Mutating a nanobody against a bacterial glyoxalase-family protein

The target is a bacterial glyoxalase/bleomycin resistance protein/dioxygenase.

Target sequence: MIEPGKNIAIKVPLHKWEETVAYYRDRVGLKVTKELKNSIGFSFGNMTLWIDRVEQQSQVDIWLELFTDDPDKAIETLGSPVRDELEPLDDVNGHWTSDPAGVILLVRNE

Starting nanobody, numbered sequentially along the chain: QVQLVESGGGSVQAGGSLRLSCAASGVKYEIDEMGWFRQAPGKQREFVAAIKWVGGTTYYADSVKGRFTITRDNAKNTMYLQMDSLKPEDTAVYYCNAIIHRFPFEEYEYWGQGTQVTVSS

The two are predicted to dock like this:
């Protein structure tokens, strides 16, 4: 079974990052729960909304987390390409993939 | 592998000073926070001080406020604890602690091996 995860990341180009963080912090009024050099985490219901700064991207991109007890089976069920070159999964049992719209998915154990 | 190495422990007389260091190596992700805990013989490990890596906000246990100062050097992945006006009750093994954010959404806690601080009357 595949279930929603706890994390959403919006990958934001370097030149838009500060104003996007300020938008969610000051105008939307979301609570900052984590402050890192290249990423700000906001409380977002039962999830964390991450606004991540990326240097080599001209367009906004969305990365979603999904939970499963069997990531290999989940990838087979989803029928989408494995994208494990995107980021290391050192301590996570999971796979990167993308949906038909190009949204990046992390499918992992909880 | 992340490794935390403490140094600077030793013996001093009451009223003296020591400076502890903790160097983090093998960090491929972002440090969220580093801190110091201590454990005296026969007692539970207790919080001493912590520092957020971004922004530098510091936190201290009440028992050390005004006497201990935590700082960090982001470029060297090293934190320091300046311990002034030491008392015999500060005698303990001091442990370095780090909370490291591992992409894609994970945090892990790491501990050093500890360094002995002895304060004699």
């Amino acid at each position: 079974m595949i279930e929603p995860g706890k994390n959403i990341a919006i990958k934001v180009p370097l030149h838009k990052w500060e104003e996007t963080v300020a938008y969610y912090r000051d105008r939307v009024g979301l609570k900052v729960t984590k402050e890192l050099k290249n990423s700000i985490g906001f409380s977002f219901g039962n999830m964390t909304l991450w606004i991540d700064r990326v240097e080599q991207q001209s367009q906004v991109d969305i990365w979603l987390e999904l939970f499963t007890d069997d990531p290999d089976k989940a990838i087979e069920t989803l029928g989408s390409p494995v994208r494990d070159e995107l980021e290391p999964l050192d301590d996570v049992n999971g796979h990167w993939t993308s949906d038909p719209a190009g949204v990046i998915l992390l499918v992992r154990n909880e | 592998q992340v490794q935390l190495v403490e140094s600077g422990g030793g013996s001093v007389q009451a009223g003296g000073s020591l400076r502890l260091s903790c160097a983090a190596s093998g960090v491929k992700y972002e440090i969220d926070e580093m801190g110091w805990f201590r454990q005296a013989p026969g007692k539970q490990r207790e919080f001493v001080a912590a520092i957020k890596w971004v922004g530098g906000t510091t936190y201290y246990a009440d028992s050390v406020k005004g006497r201990f100062t935590i700082t960090r050097d982001n470029a060297k992945n090293t934190m320091y604890l300046q311990m002034d006006s030491l008392k015999p009750e500060d005698t303990a093994v001091y442990y370095c602690n780090a909370i490291i954010h591992r992409f894609p959404f994970e945090e892990y806690e790491y501990w050093g091996q500890g360094t002995q601080v002895t304060v004699s009357s």

All structures and binding outcomes described here are computed predictions rather than measurements.

1. Through Y29F in CDR1 and E107R in CDR3 the binder is modified, and its predicted affinity falls sharply. Y29 originally donates a hydrogen bond to target D90, and E107 forms a salt bridge with target K34. Phenylalanine lacks the hydroxyl, and arginine would bring positive charge toward the lysine. Either could be costly, but the mutant cannot be placed reliably on the target. The starting design is kept.

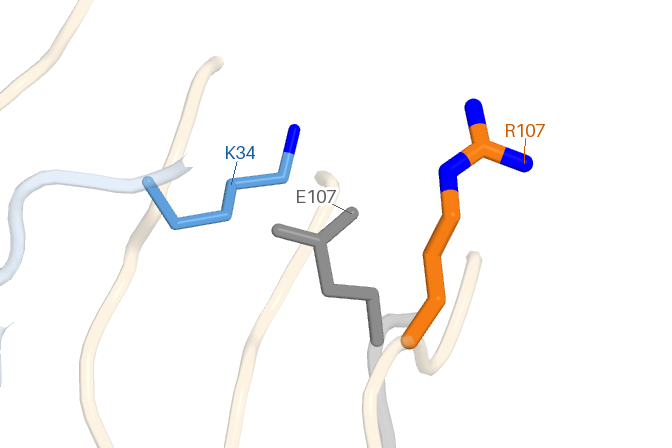
E107R near target K34, with the old side chain gray, the new one orange and target residues blue. Each close-up shows one of several predicted models, with close polar atoms joined by dashes; a bond that most other predictions lack is treated as absent in the text.

2. For the V54L and F103V variant, we'd expect weaker binding than for the starting design. V54, in CDR2, rests against target E35 and L36, while F103, in CDR3, meets target E87. Leucine may crowd the first site, or valine may reach too little of the second. With the mutant's placement uncertain, neither idea can be checked, and both mutations are dropped.

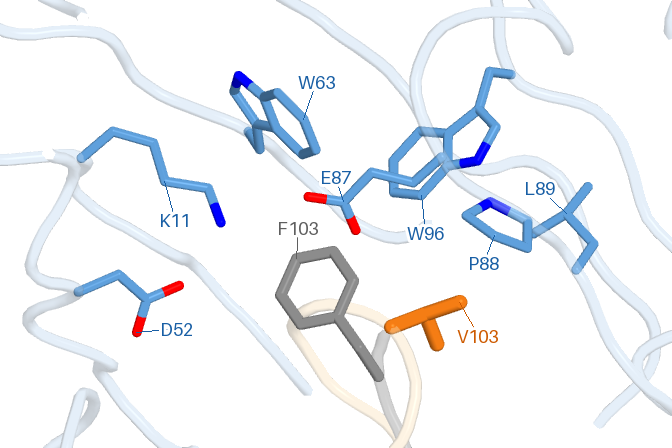
F103V among target residues including W63, E87 and W96.

3. The binder is altered by V54G and I99E, and its predicted grip loosens greatly. Glycine removes the side chain that lies against target E35 and L36. I99, in CDR3, has no consistent contact with the target, though a charge there might disturb the loop. Again no dependable model of the complex emerges, and the starting design stands.

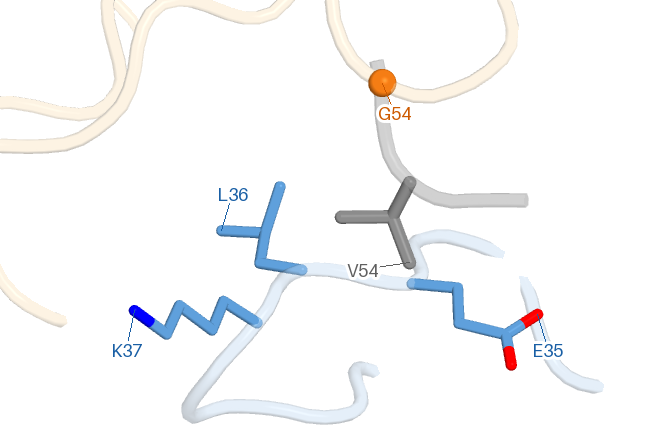
V54G beside target E35, L36 and K37.

4. Computationally, the binder carrying P104S compares favorably with the starting design. The CDR3 proline lies against target W96 and L106, whereas serine sits against target W50 and hydrogen-bonds to target D52. Binder H101 also gains contact with target K34, and binder F103 with target L106. A small hydroxyl suits an aspartate partner, and removing the proline ring probably lets the loop settle differently. This becomes the best design so far.

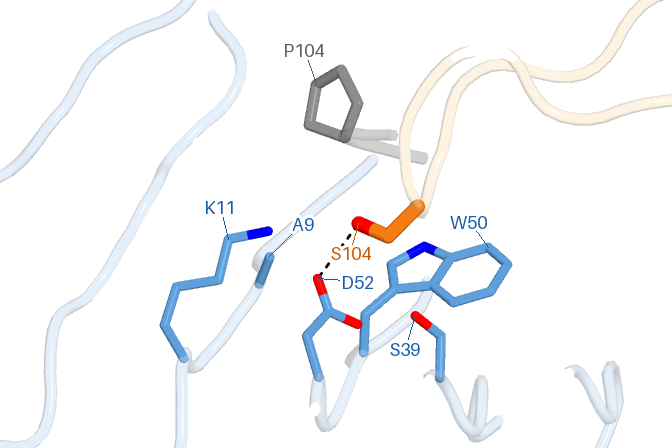
P104S near target S39, W50 and D52, with the old binder laid onto the new pose.

5. With I31M and E106I, predicted affinity improves on the best design so far. Residue 31, in CDR1, only grazes target L36 in either form. In CDR3, E106 touches target V92 and forms a salt bridge with target R108, but also lies near the like-charged target E65. Isoleucine trades these for nonpolar contact with target L106, plausibly relieving repulsion. Meanwhile binder R102 exchanges its salt bridge to target D91 for a hydrogen bond to the P88 backbone, and binder Y29 and V54 lose contacts with target S39 and K37, respectively. Both mutations are carried forward, their separate contributions unknown.

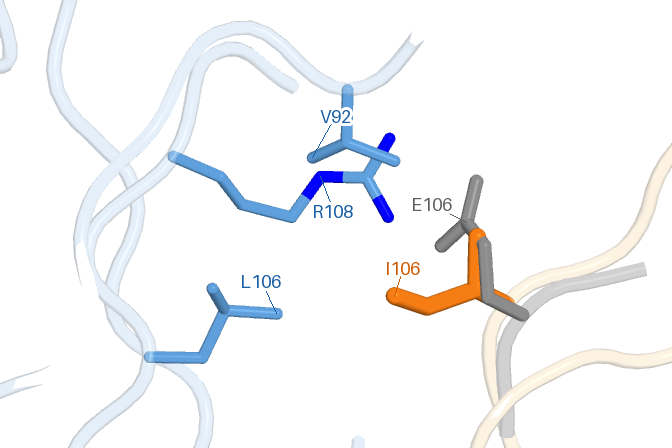
E106I beside target V92, L106 and R108.

6. F103I modifies the binder, and its predicted affinity holds steady. Phenylalanine touches target E87, P88 and W96; isoleucine keeps E87 and W96 and exchanges P88 for W63. Binder I106 also reaches target W96. A sizeable hydrophobic side chain seems sufficient here, even without an aromatic ring. With no clear gain, F103 stays.

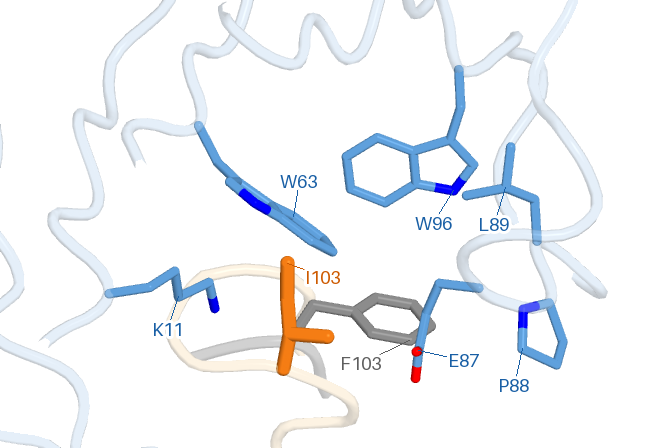
F103I among target W63, E87, P88 and W96.

7. For the H101T and Y108V variant, we'd expect weaker binding than for the best design so far. In CDR3, H101 spans target K34, L36 and W50, but the shorter threonine reaches only L36. Y108 lies against target V92, while valine meets D91 instead. Reduced coverage at 101 is a plausible cause, although the mutations are not separated. Neither is kept.

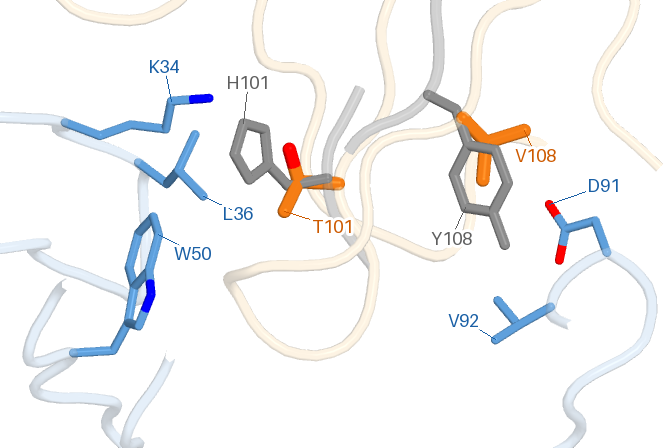
H101T and Y108V with target K34, L36, W50, D91 and V92.

8. The binder is altered by Y29F and R102H, and its predicted grip stays about as it was. Residue 29 now has no regular target contact as either tyrosine or phenylalanine. R102, in CDR3, hydrogen-bonds to the target's P88 backbone and forms a salt bridge with D90, which histidine only brushes. Binder Y108 gains hydrogen bonds to the backbone of target D91 and V92, perhaps compensating. The pair is not adopted.

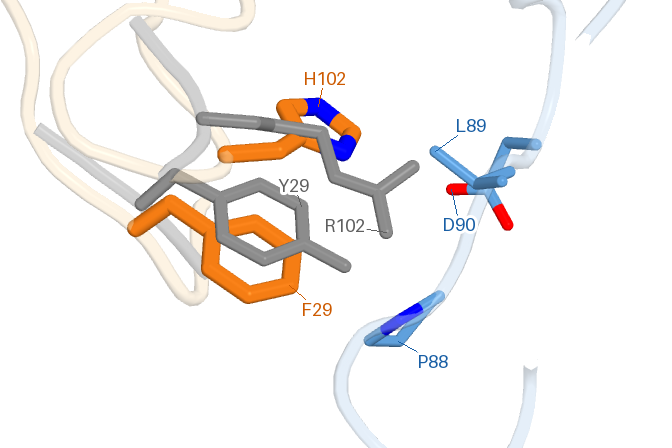
R102H and Y29F, with target P88, L89 and D90.

9. Computationally, the binder carrying E30V and I106N compares very unfavorably with the best design so far. E30, in CDR1, hydrogen-bonds to target N38 and to the backbone of K37 and N38. Valine touches target L36 and K37 but loses those bonds. Asparagine at 106 replaces firm contact with target L106 by glancing contacts in a largely nonpolar patch, where an amide is probably poorly suited. Binder D32 also loses packing against target K34. Both mutations are discarded.

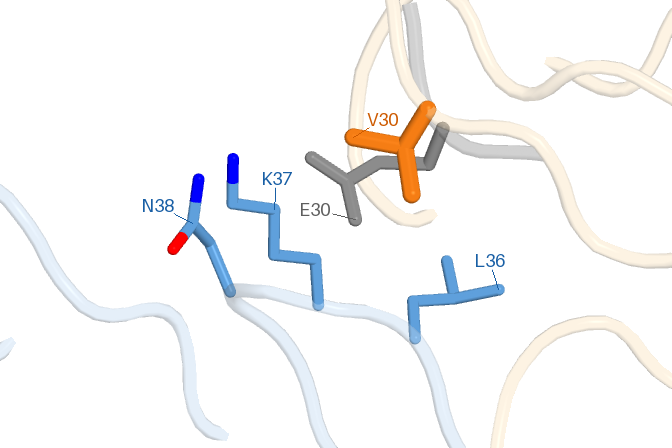
E30V beside target L36, K37 and N38.

10. With I106L, predicted affinity shows no real departure from the best design so far. The binder's new leucine rests against target L106 just as isoleucine does. The two have similar size and hydrophobicity, so the position of the branch seems to matter little. Isoleucine is retained.

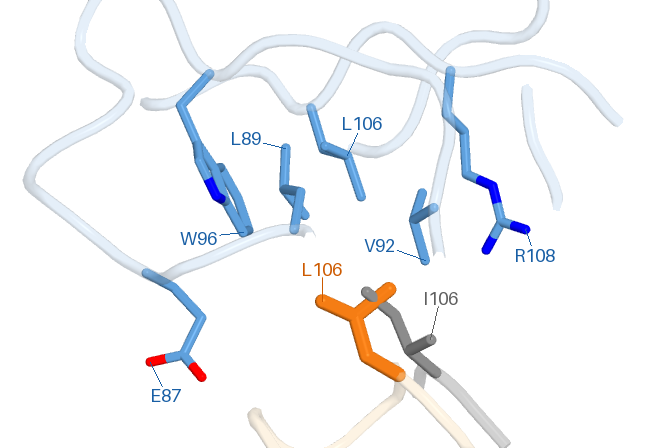
I106L among target residues including V92, W96, L106 and R108.

11. Through Y29S and R102L the binder is modified, and its predicted affinity is essentially unchanged. Serine at 29, like tyrosine, has no lasting target contact. Leucine gives up the arginine's bonds to target P88 and D90 and only skims L89, D90 and V92. Binder F103 gains contact with target L89, and binder I106 with target R108. As in design 8, the arginine's bonds appear replaceable. Neither mutation is carried forward.

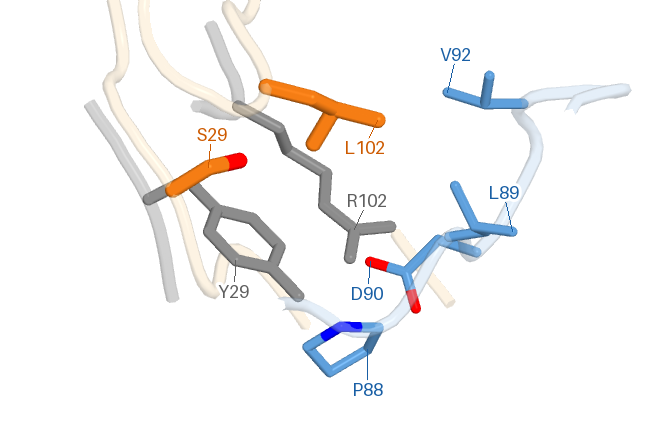
R102L and Y29S, with target P88, L89, D90 and V92.

12. For the M31L and F105R variant, we'd expect much weaker binding than for the best design so far. Leucine at 31 loses only a faint contact with target L36. F105, in CDR3, nestles among target N7, A9, W50, E65 and L106; arginine keeps only N7 and W50 of these, adding a salt bridge with target D52. That ion pair probably cannot repay the lost ring packing, though M31L may contribute. Both are dropped.

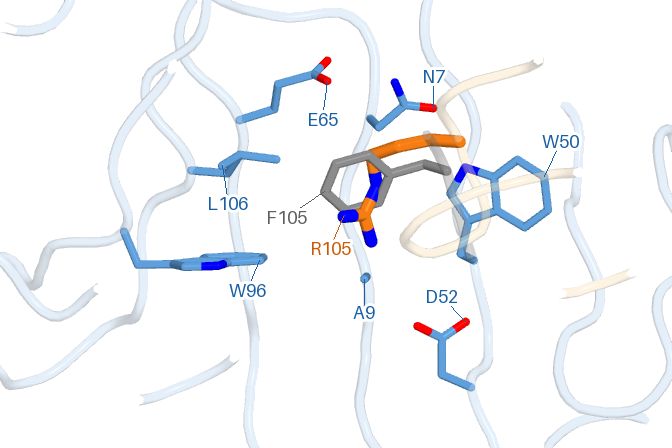
F105R among target N7, A9, W50, D52, E65 and L106.

13. The binder is altered by R102K and S104N, and its predicted grip loosens. Lysine preserves the salt bridge with target D90 and shifts the backbone hydrogen bond from P88 to L89. Asparagine keeps serine's contacts with target W50 and D52 and adds a hydrogen bond to S39. Binder Y29, F103 and F105 gain contacts too, but binder I106 leaves target L106. The contacts do not clearly explain the decline, and neither mutation is kept.

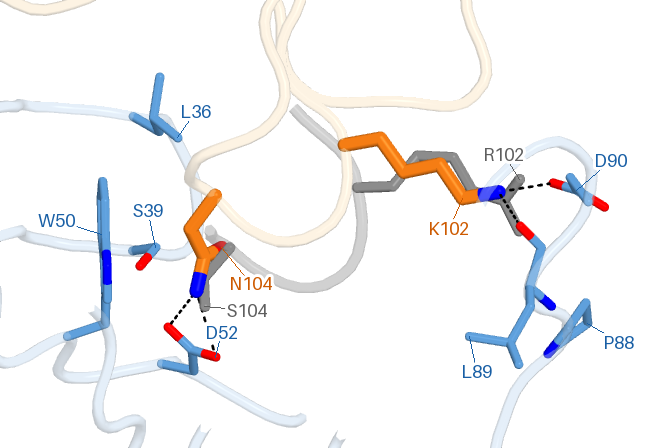
S104N and R102K with target S39, W50, D52, P88, L89 and D90.

14. Computationally, the binder carrying H101R compares unfavorably with the best design so far. Arginine still touches target L36 and W50, but where histidine rests against target K34, it brings a like charge close. Binder R102 also loses its salt bridge with target D90. Repulsion is a likely cause, and together with design 7 this suggests that 101 needs reach without a firm positive charge. Histidine stays.

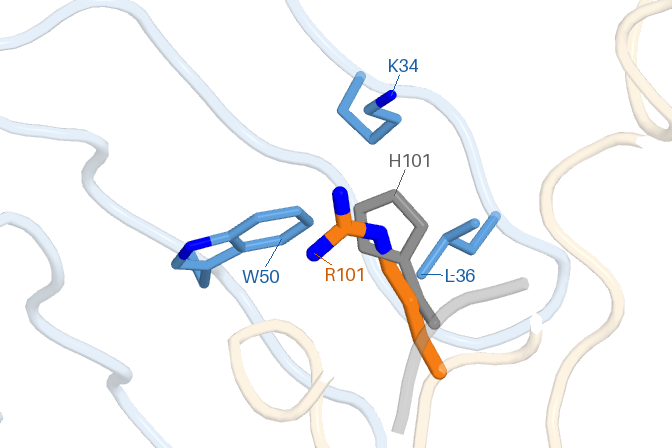
H101R beside target K34, L36 and W50.

15. With E30D and Y108K, predicted affinity improves on the best design so far. Aspartate keeps the contacts with target L36 and N38, including the hydrogen bonds to N38, but loses the bond to the K37 backbone. Lysine replaces tyrosine's contact with target V92 by a salt bridge with D91. Binder R102 also pairs with D91 while releasing the P88 backbone, and binder I106 reaches target R108. Better charge matching with this acidic target loop may explain the gain, though neither mutation is tested alone. Both are carried forward.

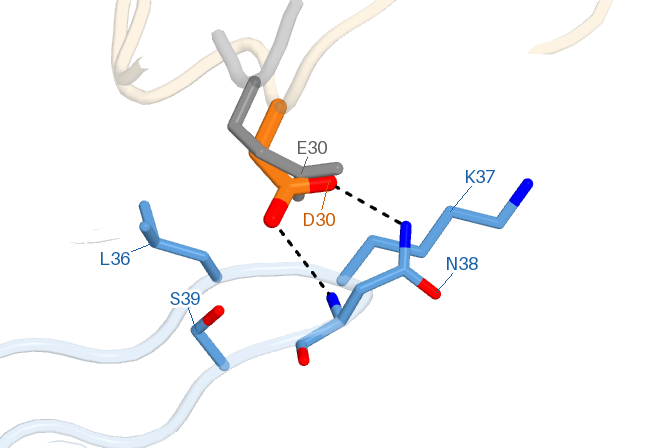
E30D beside target L36, K37, N38 and S39.

16. D30Y modifies the binder, and its predicted affinity stays level. Tyrosine loses the hydrogen bonds to target N38 but lies across L36, N38, S39 and D52. Binder M31, W53 and N74 gain contacts with target K37, while binder D32, R102 and I106 each give up an interaction. Broader packing apparently offsets the losses, so hydrogen bonding is not the only option at 30. Aspartate is retained.

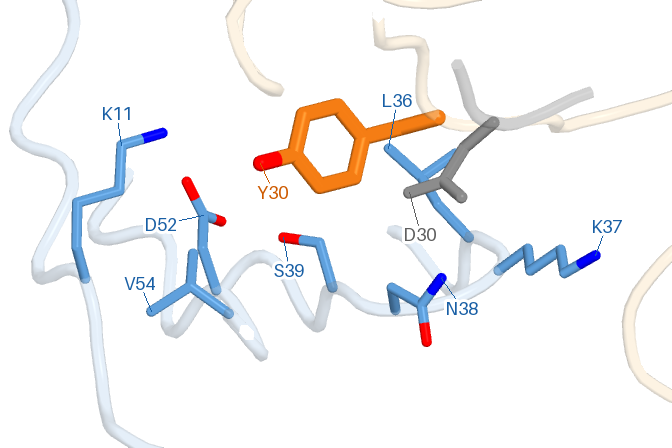
D30Y among target L36, K37, N38, S39 and D52.

17. For the R102W and I106A variant, we'd expect weaker binding than for the best design so far. Tryptophan lies against target D90 but forfeits the salt bridges with D90 and D91 and the hydrogen bond to the L89 backbone. Alanine no longer reaches target L106 or R108. Binder Y29 and D30 gain contacts, while binder H101 leaves target K34. Earlier tolerance at 102 casts suspicion on the alanine, although the arginine may matter more now that it pairs with both aspartates. Neither mutation is kept.

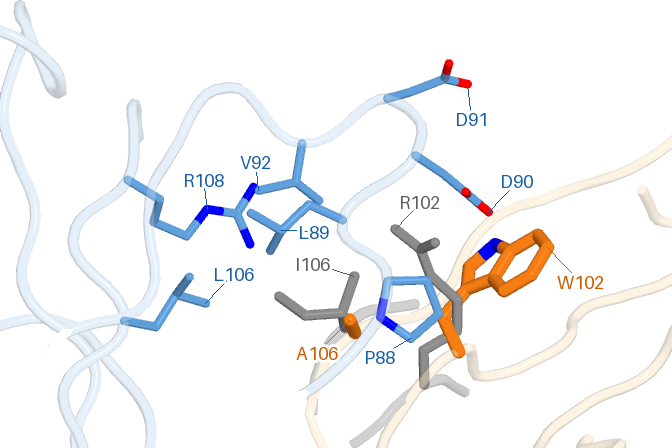
R102W and I106A with target L89, D90, D91, L106 and R108.

18. The binder is altered by F103Y and E107D, and its predicted grip slackens. Tyrosine keeps the contacts with target W63, E87 and W96 and adds a hydrogen bond to the P88 backbone. Aspartate forms a salt bridge with target K34, which E107 by now only grazes. However, binder H101 loses target K34, R102 loses its bridge to target D91, and I106 loses target R108. The new bonds may come at the expense of the loop's overall fit. Both mutations are dropped.

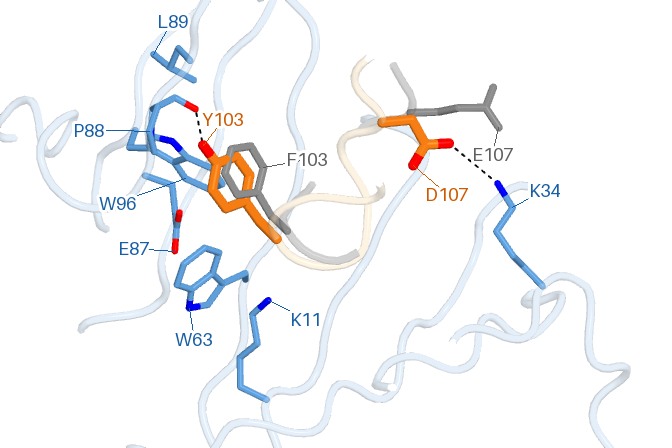
F103Y and E107D with target K34, W63, E87, P88 and W96.

19. Computationally, the binder carrying H101R and F105R compares very unfavorably with the best design so far. R101 again approaches target K34, and this time loses W50. R105 bonds to target S39 and D52 but gives up A9, E65 and L106, and binder I106 also leaves target L106. The decline echoes designs 12 and 14, suggesting that new polar bonds do not make up for repulsion and lost packing. Neither mutation is kept.

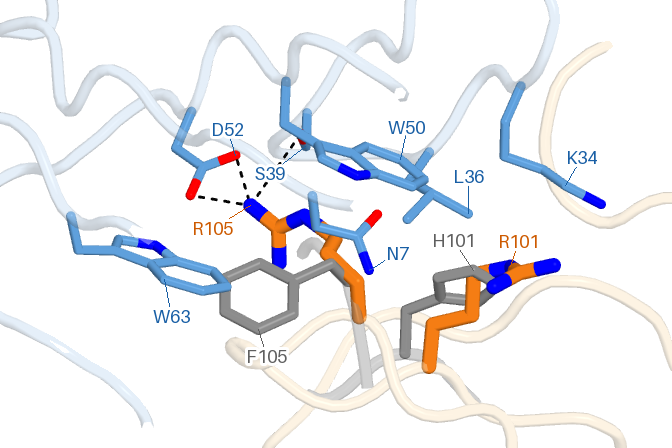
F105R and H101R with target N7, K34, L36, S39, W50 and D52.

The best design overall is design 15, which carries E30D, I31M, P104S, E106I and Y108K. It is predicted to bind far better than the starting design, and its modelled interface is moderately confident.

Final sequence: QVQLVESGGGSVQAGGSLRLSCAASGVKYDMDEMGWFRQAPGKQREFVAAIKWVGGTTYYADSVKGRFTITRDNAKNTMYLQMDSLKPEDTAVYYCNAIIHRFSFIEKEYWGQGTQVTVSS

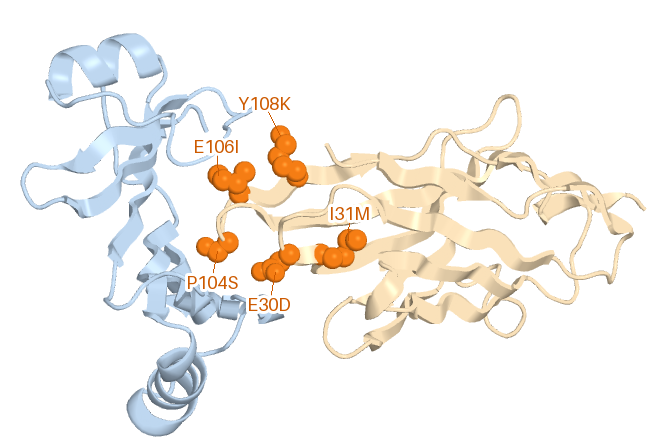
The whole final complex, with the target pale blue, the binder pale orange and the side chains that differ from the start shown as orange spheres.

Against this target, the predictions favor an interface carried mainly by binder positions 101 to 106 in CDR3. They favor histidine at 101 across target K34, L36 and W50; a sizeable hydrophobe, phenylalanine or isoleucine, at 103 against target W63 and W96; serine at 104 for target D52; phenylalanine at 105 among target A9, W50 and L106; and isoleucine or leucine at 106 against target L106. The preferences at 101, 103, 104 and 106 have support from single mutations, while that at 105 rests on pairs.

At the edges, the favored design offers R102 and K108 to the target's acidic D90 and D91 loop, although 102 tolerates some substitution. Binder D32 pairs with target K34, V54 rests against target L36, and position 30 accepts either an acid that bonds to target N38 or a tyrosine that covers it. The predictions argue against added positive charge near target K34, arginine at 105, and a tiny or polar residue at 106. They also warn against valuing a new hydrogen bond or salt bridge without checking which neighboring contacts disappear.